The target is a two-component transcriptional response regulator of the LuxR family.

Target sequence: MIRILVVDDHPLVREGLARLLVGHGFAVVGLAADGEEGIRLAVREGADVILWDLAMPGGGLDGIARLKAAAPGSRLLAVTALDDPWLGAEAIRAGADGFLPKSSSPEELRRAILDSLAGRGPCPAPPPLSPREEEVFRLLGAGLGNQEIAQALGISVKTVETHLEALKGKLGCRTTAELRARALQRGG

Starting minibinder sequence: SIEEELKEALKASFESIAFLFGLYAYLKENPDKRKENKELYEALKKVYEKLGGSDEEFEKIGDEFF

Folding the sequences together gives this model.
Amino acid sequence: MIRILVVDDHPLVREGLARLLVGHGFAVVGLAADGEEGIRLAVREGADVILWDLAMPGGGLDGIARLKAAAPGSRLLAVTALDDPWLGAEAIRAGADGFLPKSSSPEELRRAILDSLAGRGPCPAPPPLSPREEEVFRLLGAGLGNQEIAQALGISVKTVETHLEALKGKLGCRTTAELRARALQRGG
Amino acid sequence: SIEEELKEALKASFESIAFLFGLYAYLKENPDKRKENKELYEALKKVYEKLGGSDEEFEKIGDEFF
């Protein structure tokens, strides 16, 4: 029986995940409300797969490397309600063995757990940014407007706008305001 | 209606299903909150049963882990 540890700060979601997982034939060996408790339980109980909420305090991306170092025998499936395609790639870079949006179906969750245990966890491809797109995105995160970015990079404002459209497409943003919010979030 | 909103929330998200299962468990264990939220509780019970759940199985799971 596959042994699951659930780490999620939402008490109702945490409780309900336990019941959902047991109903699908998994053994739930622990529930943790934050990353520190999650790491302690992972070391103490040992789990085959850890469901790790990215949006919780003391956990998230920063906690992934700590968990993998403390419990290297456990697979980590990162989950989030955040609608950010960049976040999945960041979780994988941090050491997650798979990534799954919380909007996924129960069957998708079951499959992701099995695939993560087998070393084939869902691994969303990060949108590939060109070096110039990375610079534009970084400068957006620093709070620069289009003209300031153009000046900083020695390119036209029209070229900056072209990069912003490419960034919106690659990052799934509908507006430049949404893109700027994501850039500020990453830079913070 | 509450039932219609719950059915919409259940459309394919494991987080939404987990949230509703957790809320149902909470109300089952807290009679004062159940009384205050009787219509919601009955709607949750109906949805849980439609998904093939049983109160007997649900209670056993709770006892074993909480």
């Amino acid at each position: 029986m596959i042994r699951i540890l659930v780490v999620d700060d939402h008490p109702l979601v945490r409780e309900g995940l336990a019941r959902l997982l047991v109903g699908h034939g998994f053994a739930v060996v622990g529930l943790a409300a934050d990353g520190e408790e999650g790491i302690r339980l992972a070391v103490r109980e040992g789990a085959d797969v850890i469901l790790w909420d990215l949006a919780m305090p003391g956990g998230g991306l920063d906690g992934i490397a700590r968990l993998k170092a403390a419990a290297p025998g456990s697979r980590l499936l990162a989950v989030t309600a955040l609608d950010d395609p960049w976040l999945g790639a960041e979780a994988i870079r941090a050491g997650a063995d798979g990534f799954l949006p919380k909007s996924s179906s129960p069957e998708e969750l079951r499959r992701a757990i099995l695939d993560s245990l087998a070393g084939r966890g869902p691994c969303p491809a990060p949108p590939p940014l060109s070096p110039r797109e990375e610079e534009v995105f970084r400068l957006l995160g620093a709070g620069l407007g289009n003209q300031e970015i153009a000046q900083a990079l020695g390119i036209s404002v029209k070229t900056v706008e072209t990069h912003l459209e490419a960034l919106k497409g690659k990052l799934g943003c509908r507006t430049t305001a949404e893109l700027r919010a994501r850039a500020l979030q990453r830079g913070g | 209606s509450i039932e219609e909103e719950l059915k919409e929330a259940l459309k394919a998200s494991f987080e939404s299903i987990a949230f509703l299962f957790g809320l149902y468990a909470y109300l089952k264990e807290n009679p004062d909150k159940r009384k205050e939220n009787k219509e919601l509780y009955e709607a949750l019970k109906k949805v849980y049963e439609k998904l093939g759940g049983s109160d007997e199985e649900f209670e056993k799971i709770g006892d074993e882990f909480f």

All structures and binding outcomes described here are computational predictions, and none has been measured.

The first variant changes F to Y at position 14 and E to K at position 15. In this model, the pair appears to leave the binder far worse at binding the target. Binder F14 originally sits among target L17, V79, L100, P106 and L109, while binder E15 forms a salt bridge with target K102. A hydroxyl in a nonpolar pocket and a lysine facing another lysine could each be harmful, but no reliable pose emerges to distinguish them. The starting sequence remains the working design.

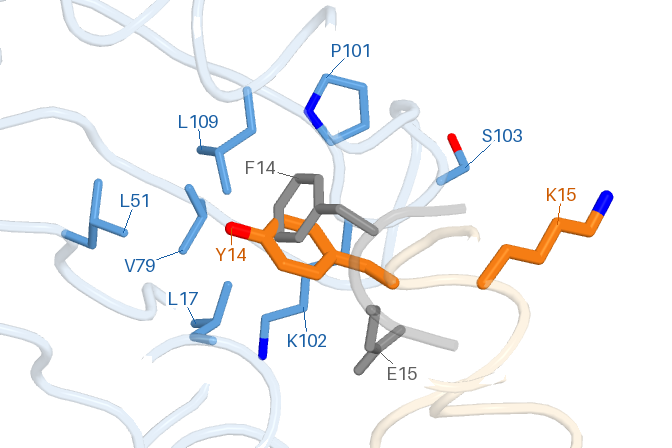
F to Y at position 14 and E to K at 15 near target L17, V79 and K102, with old side chains gray, new ones orange and target residues blue. Here and below, any dashes link polar atoms that lie close in one sampled model; a bond that most other predictions lack is treated as absent in the text.

After A to M at position 18, E to D at 29 and F to Y at 65, the binder likely binds far more loosely, and the variant is discarded. Of the three original residues, only A18 steadily touches the target, lying against its V13, G16 and L17. Methionine may be too large there, although the variant cannot be placed with confidence.

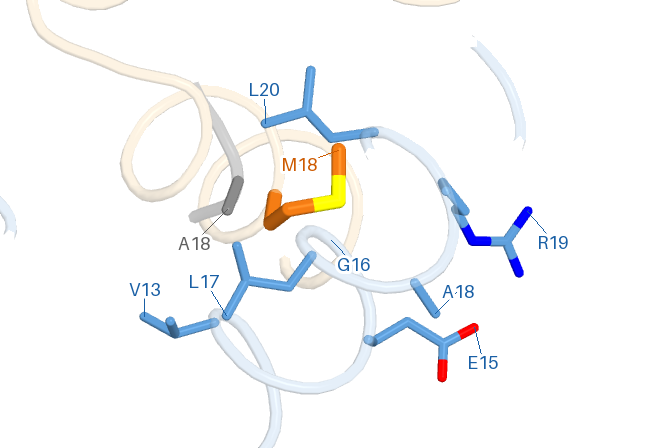
A to M at position 18, laid onto the earlier pose beside target V13, G16 and L17.

The variant with L to A at position 10 and F to W at 65 is predicted to be better able to bind the target. Position 10 makes no lasting contact in either form. Position 65, previously also unengaged, now reaches target L12 and E15, suggesting that the larger ring adds useful surface, though its effect is not isolated. Both substitutions enter the working design.

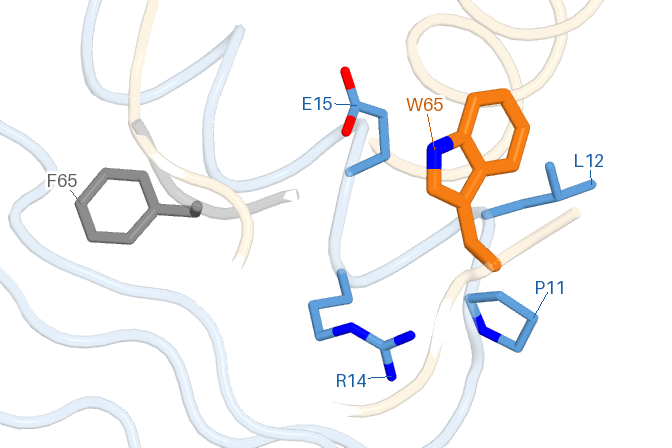
F to W at position 65 near target L12 and E15, with the old binder laid onto the new pose.

With F to W at position 58 and I to T at 61, the binder may well bind about as before, according to the prediction. The ring at 58 keeps target E15, A18 and R19 and trades L31 for V22 and V28. T61 gives up target L41 and only grazes other residues, while binder W65 loses target L12. Gains and losses may cancel, and the working design is unchanged.

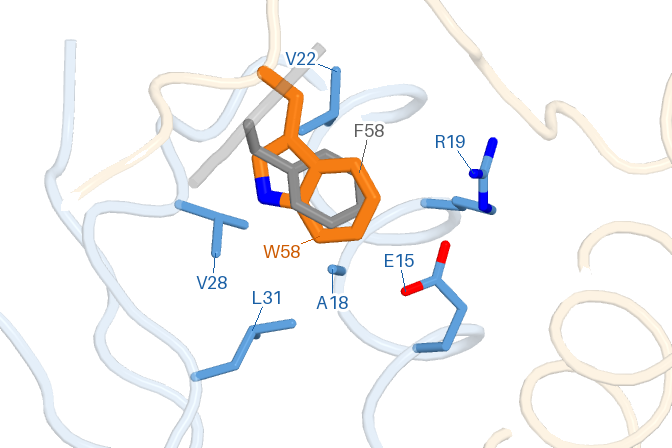
F to W at position 58 among target E15, A18, R19, V22, V28 and L31.

In this model, S to T at position 13 with F to Y at 14 appears to weaken binding greatly. T13 meets target S103 just as serine does. Y14 retains the backbone hydrogen bond to target S104 but loses V79 and L100, which suggests that the hydroxyl keeps the ring from seating fully in the pocket. Binder Y48 also loses its hydrogen bond to target R19. Neither substitution is kept.

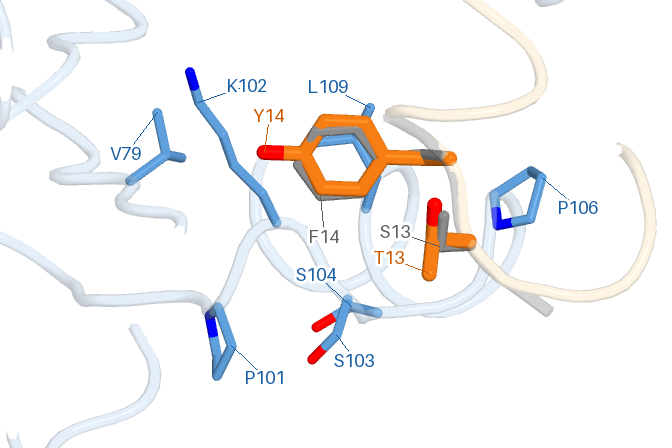
F to Y at position 14 and S to T at 13 beside target V79, S103, S104 and L109.

After E to W at position 15 and Y to F at 48, predicted binding is much looser, and the variant is dropped. Tryptophan cannot replace binder E15's salt bridge with target K102, and phenylalanine lacks the hydroxyl through which Y48 bonds to target R19. Either loss could matter, and no dependable pose is available to separate them.

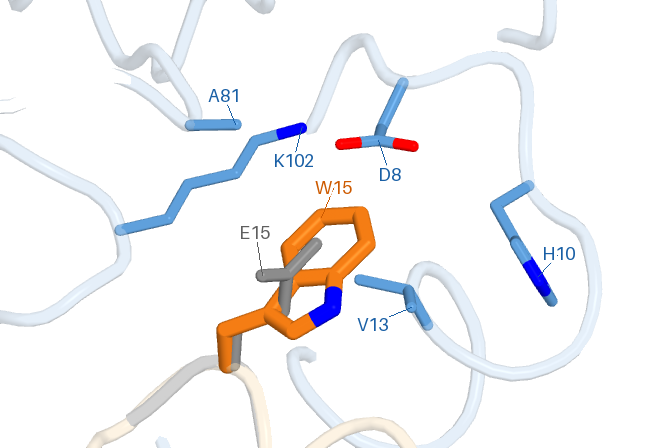
E to W at position 15 near target V13 and K102.

The variant with I to Q at position 17 and I to D at 61 is predicted to bind more strongly. Q17 keeps the contact with target P106 and adds L20. D61 exchanges a nonpolar contact with target L41 for a salt bridge with R44, despite lying near the similarly charged E37. Either new interaction could account for the gain, and both substitutions are carried forward.

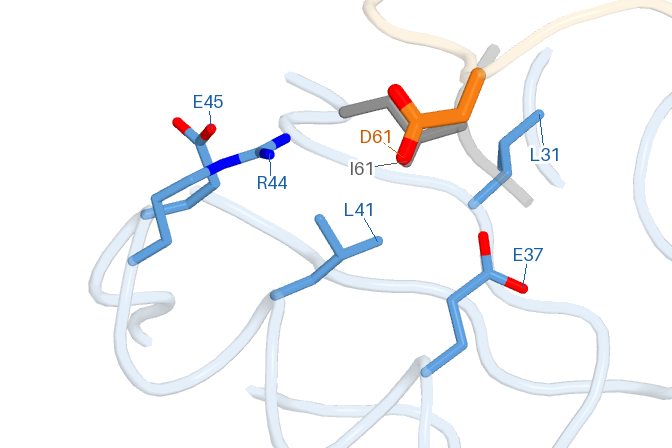
I to D at position 61 near target E37, L41 and R44.

With F to M at position 21 and F to N at 58, the modelled binder may well bind less avidly. M21 still meets target R19 and L20 but no longer covers G16. N58 gives up the ring's whole patch of target A18, R19, V22, V28 and L31. Binder Y48 and D55 also release target R19, so these rings may help organize the polar contacts around that arginine. The working design stands.

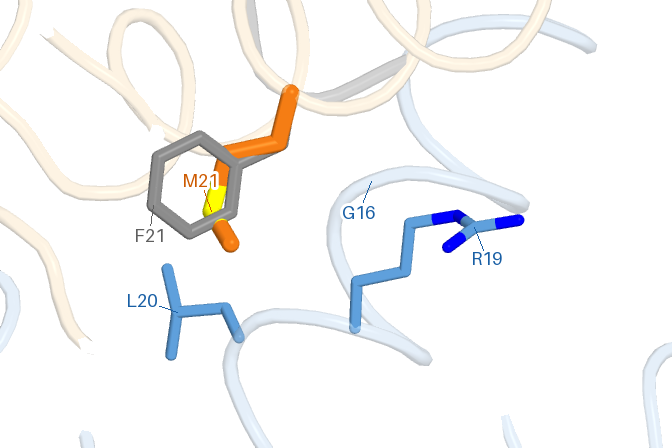
F to M at position 21 beside target G16, R19 and L20.

In this model, F to L at position 21 with Y to R at 26 appears to leave the binder worse at binding the target. R26 retains target L12 and gains a salt bridge with target E15. Like methionine, however, L21 loses target G16, and binder Y48 and D55 again let go of target R19. A flat ring plausibly covers the surface beside glycine better than either aliphatic chain. The pair is not adopted.

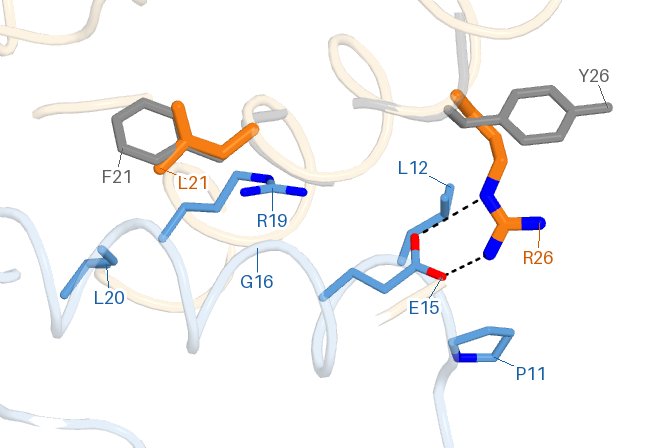
F to L at position 21 and Y to R at 26 along target L12, E15, G16, R19 and L20.

After F to I at position 14, A to V at 18 and E to Q at 59, the binder is expected to bind far more loosely. I14 adds a backbone hydrogen bond to target K102 but loses L17, V79, P101 and P106, so the shorter, branched chain probably underfills the pocket. V18 keeps alanine's partners, and Q59 loses target V29. All three are set aside.

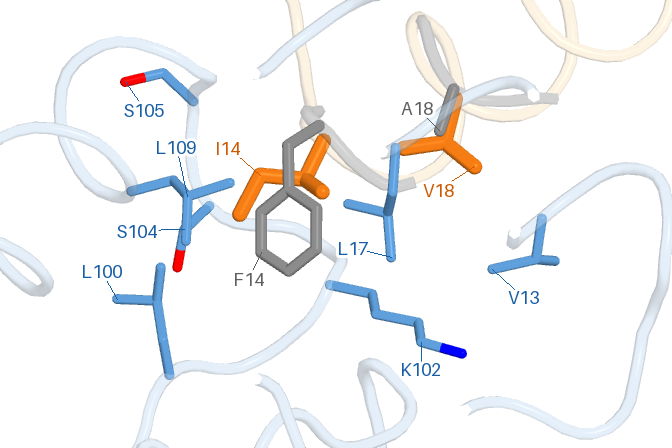
F to I at position 14 and A to V at 18 near target V13, L17, L100 and K102.

The variant with E to H at position 59 and F to W at 66 is predicted to be about as able to bind as the working design, which is retained. H59 only brushes target V29, which glutamate contacts more fully, and W66 rests on target L12 as phenylalanine does. The larger ring finds no new partner.

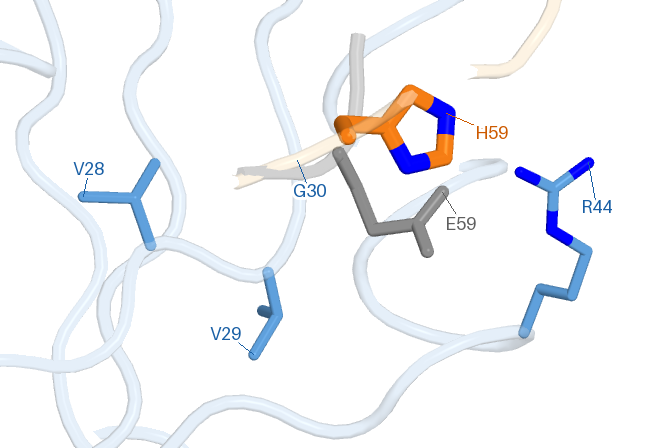
E to H at position 59 near target V29.

With F to I at positions 14 and 21 and E to I at 59, the binder may well bind far less avidly in the prediction, so none is kept. I21 preserves the contacts with target G16, R19 and L20, and I59 keeps V29 while adding a backbone hydrogen bond to V28. I14 loses target L17, V79, L100 and P101. A poorly filled pocket is again the likeliest cause, and extra backbone bonds do not seem to compensate.

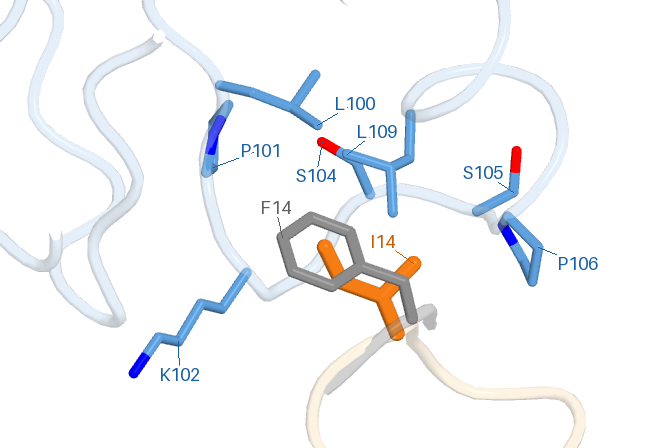
F to I at position 14 among target L100, K102, S104, P106 and L109.

In this model, F to R at position 19 with E to Q at 29 appears to leave binding essentially unchanged. Binder R19 keeps target H10 and V13 and gains a hydrogen bond to H10, but both it and binder Y26 lose target L12. Q29 removes a negative charge close to target E15. The polar gains may simply balance the lost nonpolar contact, and the working design stays as it is.

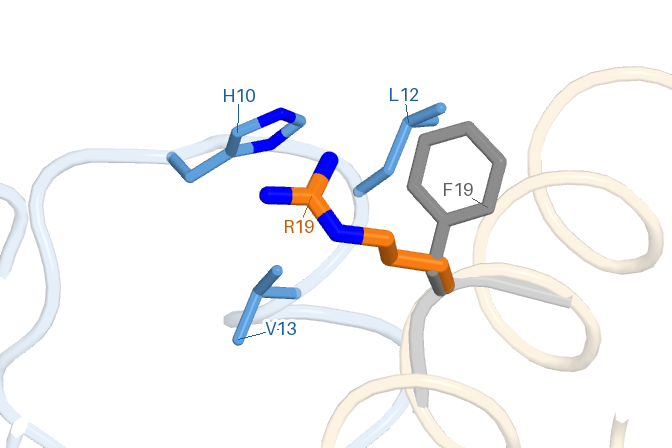
F to R at position 19 beside target H10, L12 and V13.

After K to E at position 7, A to H at 12 and D to Y at 61, predicted binding is tighter. Position 7 stays clear of the target, and position 12 still only skims target S103 and S105. Y61 abandons the salt bridge with target R44, and the nearby repulsion from E37, to lie against M1 and V22 and form a backbone hydrogen bond with V28. Binder W65 gains target V29 and G30, and binder F66 gains target E15. This resettling of the C-terminal end plausibly explains the improvement, and all three substitutions join the working design.

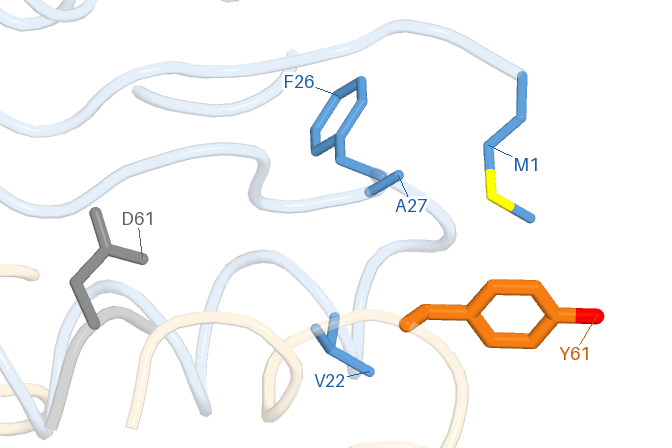
D to Y at position 61 near target M1 and V22, with the old binder laid onto the new pose.

The variant with K to L at position 11, F to L at 14 and Y to A at 61 is predicted to be less able to bind, and is not retained. Position 11 loses only a marginal contact with target P106. L14 keeps target L17 and L109 but loses V79, L100, P101 and P106, while A61 keeps V22 but loses M1 and the bond to V28. Removing either ring could explain the decline.

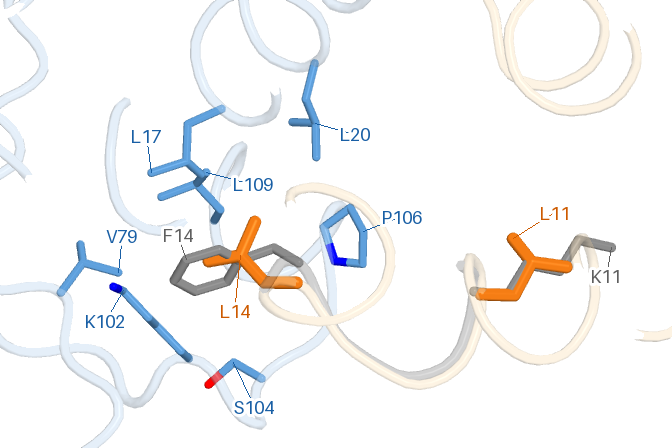
F to L at position 14 and K to L at 11 near target L17, V79, P106 and L109.

With K to Y at position 11, A to Y at 18 and F to W at 21, the modelled binder may well bind much less avidly, and the variant is rejected. K11 is peripheral, whereas binder A18 and F21 both lie directly over target G16. Larger side chains could crowd this close approach between helices, but without a trustworthy pose that remains conjecture.

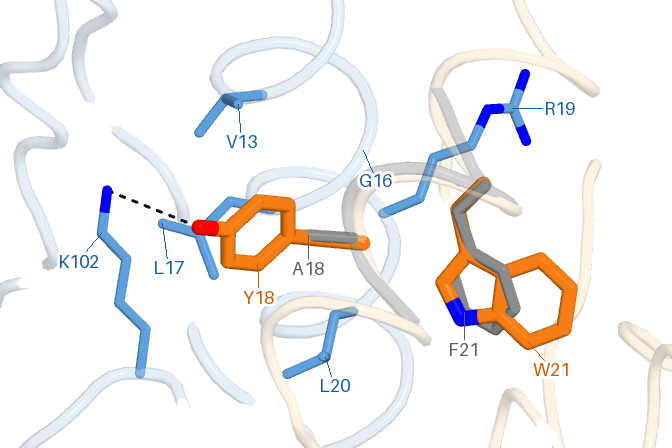
A to Y at position 18 and F to W at 21 near target V13, G16, L17, R19 and L20.

The best design overall therefore carries E7, A10, H12, Q17, Y61 and W65. It has a confidently modelled interface and is predicted to bind far better than the starting binder.

Final sequence: SIEEELEEAAKHSFESQAFLFGLYAYLKENPDKRKENKELYEALKKVYEKLGGSDEEFEKYGDEWF

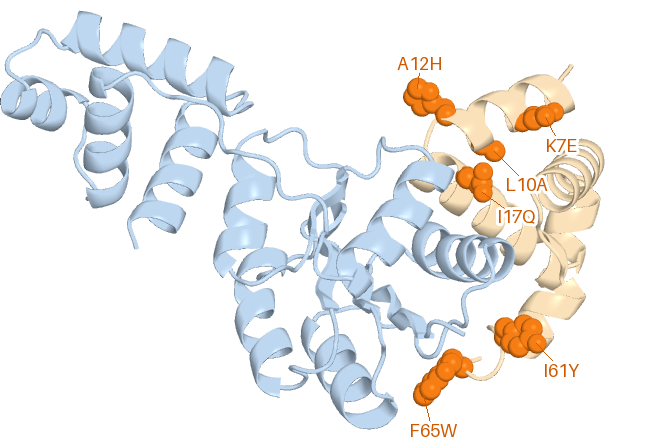
The final complex, with the target pale blue, the binder pale orange and side chains that differ from the start as orange spheres.

Because every variant combines substitutions, the preferences of individual positions are inferences. The predictions most consistently favor phenylalanine at binder position 14, filling the pocket of target L17, V79, L100 and L109. Every variant with tyrosine, isoleucine or leucine there fares worse. They also favor a small alanine at 18 and phenylalanine at 21 against the target helix around G16, and glutamate at 15 beside target K102, although that salt bridge is absent from the final model.

Around target R19, the predictions favor a hydrogen-bonding tyrosine at binder position 48, a salt-bridging aspartate at 55 and an aromatic ring at 58. The improvements come with glutamine at 17, reaching target L20, and with large aromatics at 61 and 65, which finally cover target M1, V22, V29 and G30. Binder positions 19, 59 and 66 appear more tolerant. The changes to avoid are those that underfill the pocket or make it polar, add bulk at 18, or strip the rings and polar partners from around target R19.